# Side-chain swaps in a minibinder against holo-[acyl-carrier-protein] synthase

The target was holo-[acyl-carrier-protein] synthase from Pelagibacter ubique, the enzyme that attaches phosphopantetheine to acyl carrier protein. The site lay mostly on its beta strands, a largely hydrophobic surface bordered by charged residues.

Target sequence: MKILGIGVDIVENIRIHKSLKNVNFIKRVFSSSEILLAKKITNKKSFYSKRFAAKEAFSKAIGTGFRENLNFKDITVINDKLGKPSFVVTDKIKKIVKKRFKISSFNFFLSISDEKKYSVAYVILQKK

Starting minibinder, 85 residues: SRRDRRLLAYLRELARRAAGGVNPGVDSGLRDFVRVVARGPGYVERLARTLVDIYAEVFAAGGQPMTAEEIDADAARIVEIARSR

Predicted starting complex, target first:
């Protein structure tokens, strides 16, 4: 088991909340499934700012940033019934990880913390 | 600062225990965490717990789960260092 990358990001919530007024920002940054799920969420602002921080941290953990064909909307965050967040590992994500690290077996770990002003996400990429 | 160096050193050791090494990408993330702590020391307990909880998942996936006592001790140590002078 080997850690290949760590990403952390802190986001000022008000910055994201302002950007959410722009539908094009929402469509560019969030996946269709996240946007659909957000319709069921009471605190949409918190929902989106946490996901923005998670996606920034994801790109840092891979080490590409939003280069090598990785876009924000390619990264999908889901929650289990207890609210624990995780990433959907799509074929596109598998191809990016394989190209960068020459591996096909890996885990992403995600932890998100938020409070009044900030959202913080922590991502670990581990080789199995 | 001295606090930032101590915190980074501790985070490096934790990452080394979990993964056997600290490459440049891992080290960059640890430095980012130190910067997050510097921005908001009033949130350090939450940040420390968030960090240790994710490492606990990594240890468990590697077949070496952390005990509750180990998790609490690592979180407390991070807070202690972050609040030091």
């Amino acid at each position: 088991m080997k850690i290949l990358g760590i990403g952390v990001d802190i986001v000022e919530n008000i910055r994201i909340h302002k950007s959410l007024k722009n539908v094009n920002f929402i469509k560019r940054v969030f996946s269709s499934s996240e946007i659909l799920l957000a319709k069921k969420i009471t605190n949409k602002k918190s929902f989106y700012s946490k996901r923005f921080a998670a996606k920034e941290a994801f790109s840092k953990a891979i080490g590409t940033g939003f280069r090598e064909n990785l876009n924000f909307k390619d990264i999908t965050v889901i929650n289990d019934k207890l609210g624990k967040p995780s990433f959907v590992v799509t074929d596109k994500i598998k191809k990016i990880v394989k190209k960068r690290f020459k591996i096909s077996s890996f885990n992403f770990f995600l932890s998100i913390s938020d409070e009044k002003k900030y959202s913080v996400a922590y991502v670990i990429l581990q080789k199995k | 600062s001295r606090r930032d160096r101590r915190l980074l050193a501790y985070l490096r050791e934790l990452a080394r225990r979990a993964a056997g090494g600290v490459n440049p990408g891992v080290d960059s993330g640890l430095r980012d965490f130190v910067r997050v702590v510097a921005r908001g020391p009033g949130y350090v307990e939450r940040l420390a717990r968030t960090l240790v909880d994710i490492y606990a998942e990594v240890f468990a996936a590697g077949g070496q789960p952390m005990t509750a006592e180990e998790i609490d001790a690592d979180a407390a140590r991070i807070v202690e260092i972050a609040r030091s002078r």

Every structure and effect on binding described here was computed, not measured. Each design was built on the best one so far, the reference, and compared with it.

## Gly40 to Leu

Binder Gly40 sat in a loop, making no steady contact with the target. Swapping it for Leu was predicted to enhance affinity greatly, and this design became the reference. Leu40 lay against target Ile10 and Tyr118, probably burying hydrophobic surface that glycine had left uncovered.

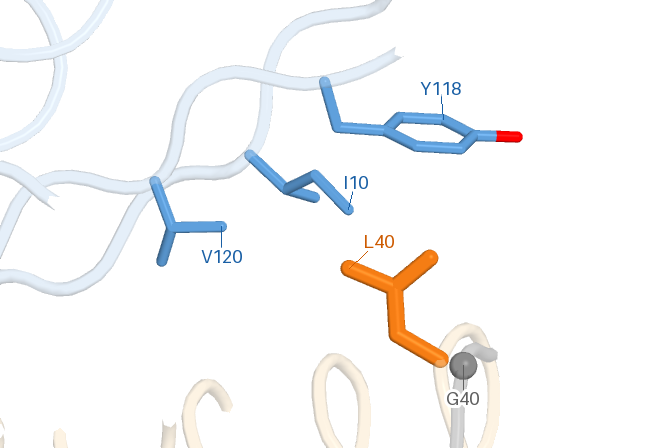
Gly40 to Leu, with the old residue in gray, the new one in orange, and target Ile10, Tyr118 and Val120 in blue. Throughout, dashed lines are the polar contacts of just the one model drawn; the discussion ignores those that don't recur across predictions.

## Val26 to His and Asp32 to Val

In the binder's second helix, Val26 rested on target Ile3, Gly5 and Ile6, while Asp32 formed a salt bridge with target Lys60. Modelled binding showed a large loss, so the reference stayed. The binder could not be placed reliably. A polar ring on a hydrophobic patch, the removed charge, or both could have been responsible.

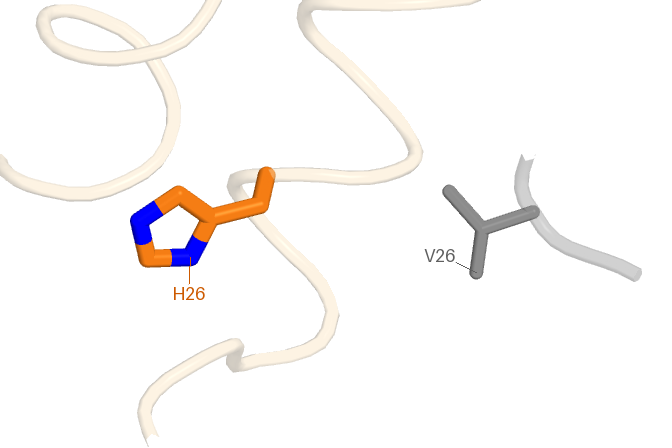
Val26 to His, with the old binder overlaid on the new pose and no target residue near enough to draw.

## Gly29 to Met

Binder Gly29, in the same helix, only grazed target Ile6 and Val8. With Met there, the binder was expected to engage far less tightly, and the swap was dropped. No dependable arrangement emerged, perhaps because the helix ran too close to the strand to admit a long side chain.

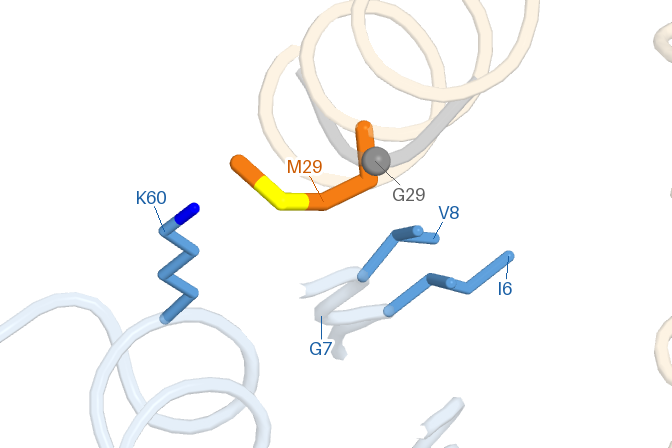
Gly29 to Met, with target Ile6, Gly7, Val8 and Lys60.

## Tyr43 to Asn

Tyr43, in a binder loop, leaned on target Glu115. The swap to Asn was predicted to be neutral for affinity and was not kept. Asn43 held that contact and added a hydrogen bond to Glu115, which may have merely replaced bonds to water.

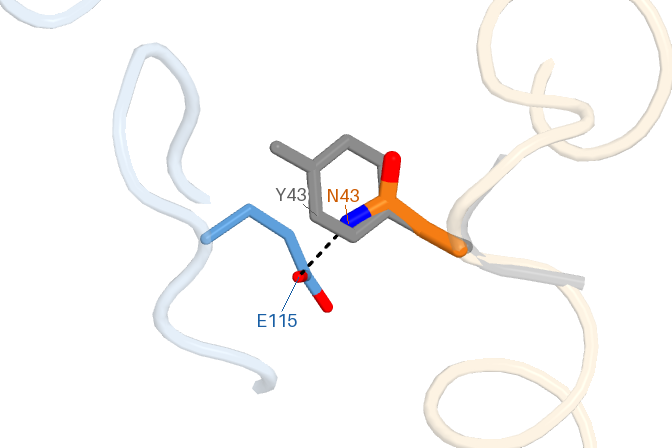
Tyr43 to Asn, beside target Glu115.

## Ile54 to Phe and Ala61 to Trp

In the binder's third helix, Ile54 covered target residues Phe109 to Ser111 and Tyr122 to Ile124, and Ala61 touched Phe109. Computed binding fell far below the reference, and the pair was discarded. Phe54 retained most of its neighbours, but Trp61 left Phe109 for the target's chain ends, including Met1 and Gln126. The salt bridge to target Lys60 also disappeared. Tryptophan may have been too bulky, though this design did not separate the swaps.

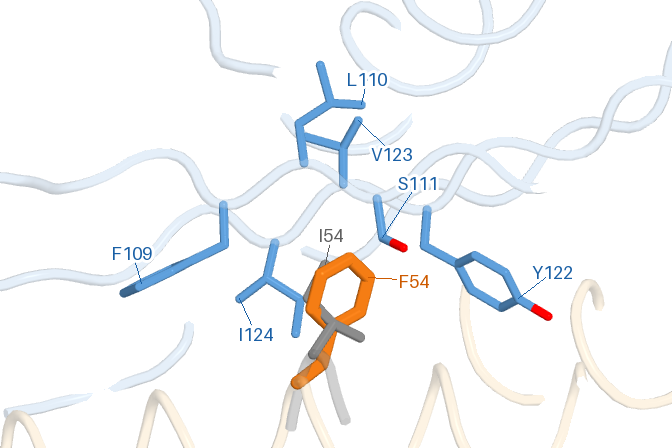
Ile54 to Phe, with target Phe109, Ser111, Tyr122 and Ile124.

## Tyr43 to His

Binder Tyr43, still against target Glu115, was next replaced by His. This binder was predicted to hold slightly more tightly and became the reference. His43 kept the contact, and binder Phe33 gained one with target Val8. The Asn design had gained that too, so the contacts did not explain the edge.

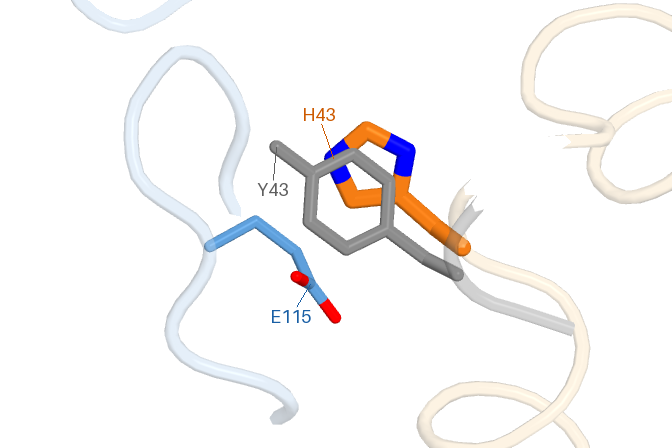
Tyr43 to His, beside target Glu115.

## Gly20 to Phe and Val58 to Met

Binder loop residue Gly20 brushed target Met1, and Val58, in the third helix, sat on target Phe109 and Ile124. Together the swaps were predicted to reduce affinity sharply, and neither was kept. Phe20 still hardly reached Met1, while Met58 added target Met1 and Ile3. Binder residues 19 to 25 rearranged their contacts, suggesting that the extra bulk disturbed this end of the interface.

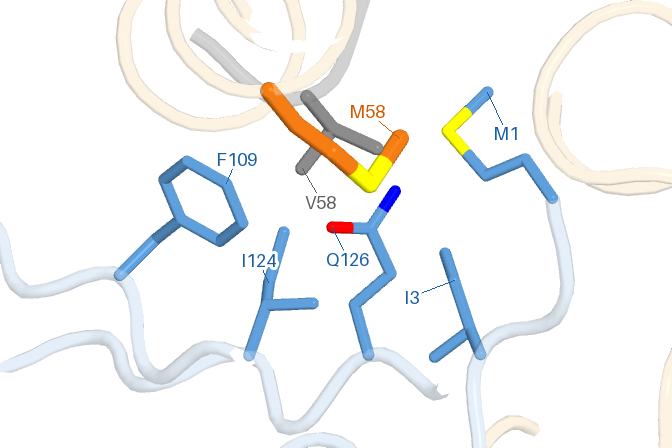
Val58 to Met, with target Met1, Ile3, Phe109, Ile124 and Gln126.

## Asn23 to Ile and Val26 to Trp

Binder loop residue Asn23 hydrogen-bonded to target Lys2 and Ile3 and touched Leu4, while binder Val26 lay over target Ile3, Gly5 and Ile6. The result was a large loss in modelled binding, leaving the reference unchanged. As with the earlier Val26 replacement, no reliable complex emerged. That hinted at little room for a ring there, although a second swap clouded both cases.

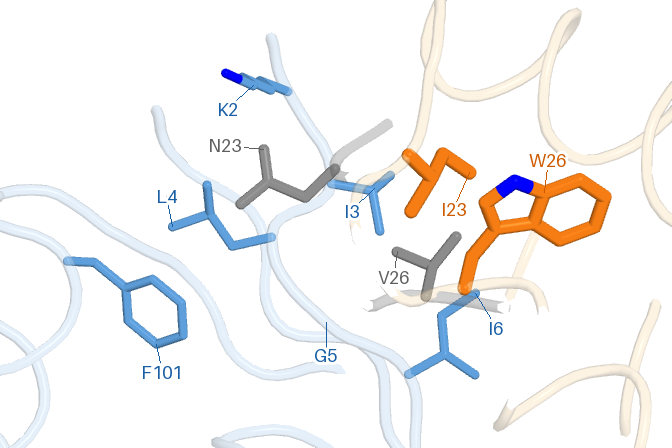
Asn23 to Ile and Val26 to Trp, with target Lys2 through Ile6 and Phe101.

## Leu51 to Phe and Tyr55 to Ile

On the binder's third helix, Leu51 met target Tyr122 and Tyr55 met target Ile124. The binder bearing both swaps was expected to engage slightly more tightly, and both were carried forward. Phe51 stayed on Tyr122, Ile55 only skimmed Ile124, and binder Gly25 gained a backbone hydrogen bond with target Ile6. Pairing two aromatic rings may have helped, but this design did not isolate that effect.

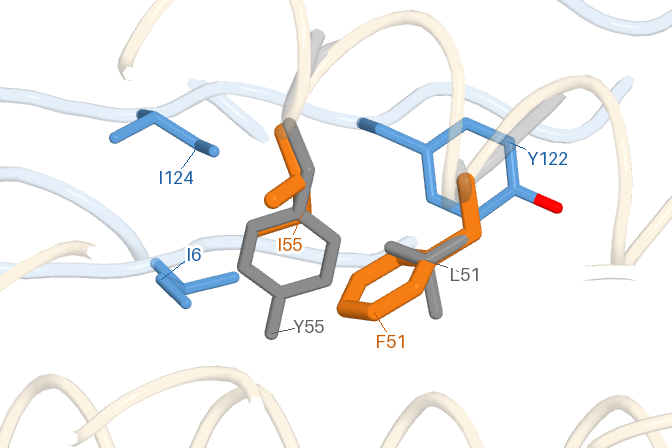
Leu51 to Phe and Tyr55 to Ile, with target Ile6, Tyr122 and Ile124.

## Ile54 to Phe

Binder Ile54 now contacted target Phe109, Leu110, Ser111, Tyr122 and Ile124. Phe alone was predicted to leave affinity about the same and was not adopted. It added target Val123, while binder Leu47 lost target Val120. This tolerance cast suspicion on Trp61 in the earlier pair, though the reference had since changed.

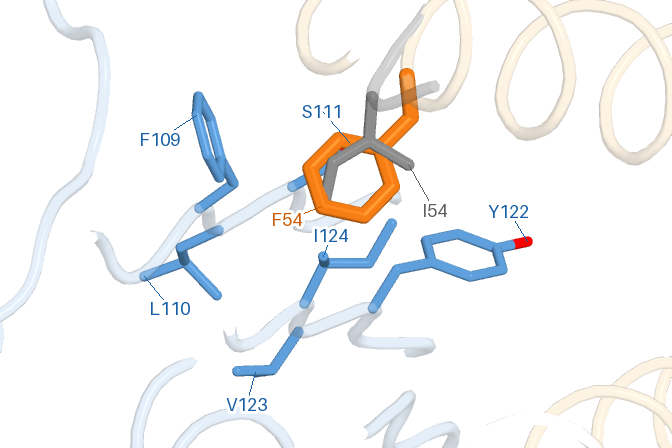
Ile54 to Phe, with target Phe109 through Ser111 and Tyr122 through Ile124.

## Phe51 to Ala and Ile54 to Phe

Binder Phe51 rested on target Tyr122, next to the patch under binder Ile54. With both swapped, computed binding showed a loss, and the reference stood. Ala51 scarcely reached Tyr122, whereas Phe54 made the same contacts as it had alone. Since that single swap had been neutral, the likely cause was the lost packing at position 51.

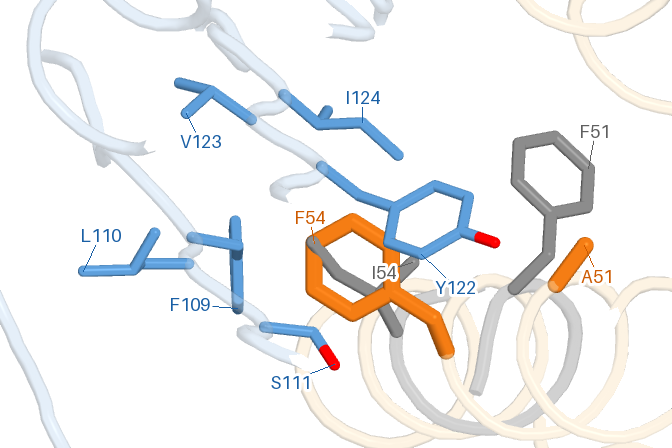
Phe51 to Ala and Ile54 to Phe, with target Phe109, Ser111, Tyr122 and Ile124.

## Gly29 to Leu

Binder Gly29 still made only glancing contact with target Ile6 and Val8. The Leu variant was predicted to bind far less tightly and was set aside. Like Met, Leu left the binder without a convincing placement, strengthening the inference that glycine allowed the helix its close approach.

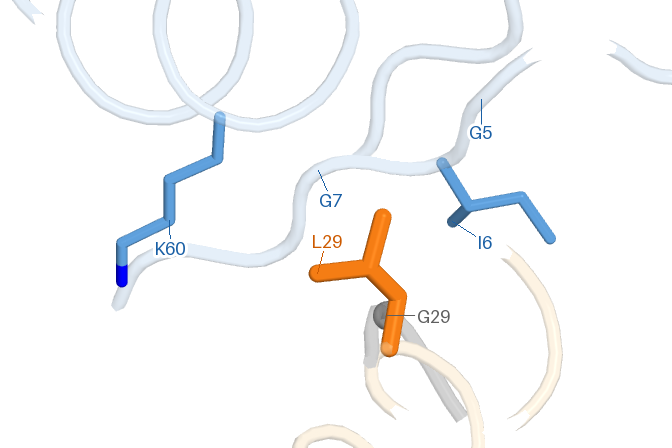
Gly29 to Leu, with target Gly5, Ile6, Gly7 and Lys60.

## Ala19 to Leu and Ile54 to Leu

Ala19, in the binder's first helix, touched target Ile3, and binder Ile54 spanned the strands carrying target Phe109 and Tyr122. The pair was predicted to enhance affinity slightly and was kept. Both leucines retained their predecessors' partners, while binder Asp32 picked up target Val8 and binder Phe51 picked up target Ile6. The fit may have become snugger, through either swap or both.

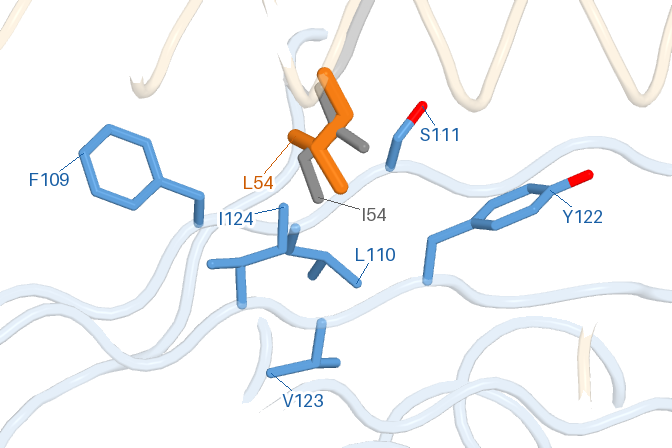
Ile54 to Leu, with target Phe109, Ser111, Tyr122 and Ile124.

## Ala61 to Met

Binder Ala61 lay against target Phe109. With Met there, modelled binding was on a par with the reference, which was retained. Met61 found no additional partner. Elsewhere, new hydrogen bonds to target Glu115 and Ser113 may have offset the loss of the salt bridge to Lys60.

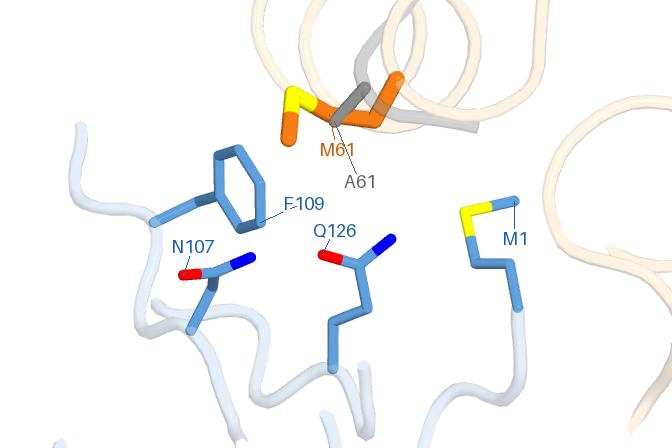
Ala61 to Met, with target Met1, Asn107, Phe109 and Gln126.

## What this target wants from a binder

The best design combined Leu19, Leu40, His43, Phe51, Leu54 and Ile55, and was predicted, in a confidently modelled complex, to bind far better than the start.

Its sequence: SRRDRRLLAYLRELARRALGGVNPGVDSGLRDFVRVVARLPGHVERLARTFVDLIAEVFAAGGQPMTAEEIDADAARIVEIARSR

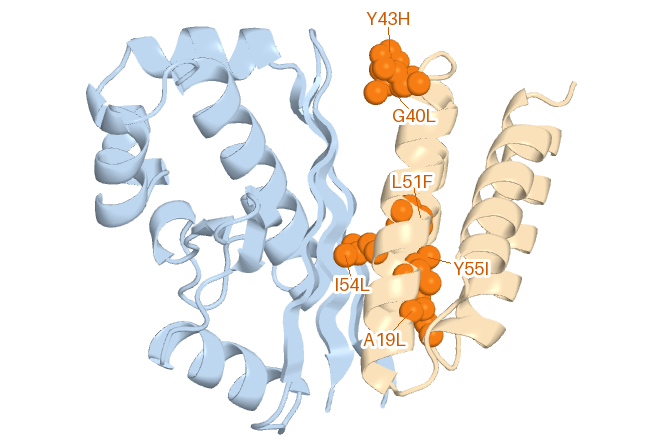
The whole final complex, with the target pale blue, the binder pale orange and side chains that differ from the start as orange spheres.

The predictions favored hydrophobic coverage of the strands. The clearest case was binder Leu40 on target Ile10 and Tyr118. Binder position 51 called for a large hydrophobic side chain against target Tyr122, while position 54 accepted Ile, Leu or Phe. At the rim, the best design paired binder Asp32, Arg46 and Glu57 with target Lys60, Glu115 and Lys84, respectively, though none was tested alone. His was slightly preferred at binder position 43.

The predictions also favored keeping Gly29 and, less certainly, Val26 on the binder's second helix, and Ala sufficed at position 61. They argued against Met or Leu at 29 and, from paired swaps only, against rings at 26, Trp at 61, and Phe20 combined with Met58.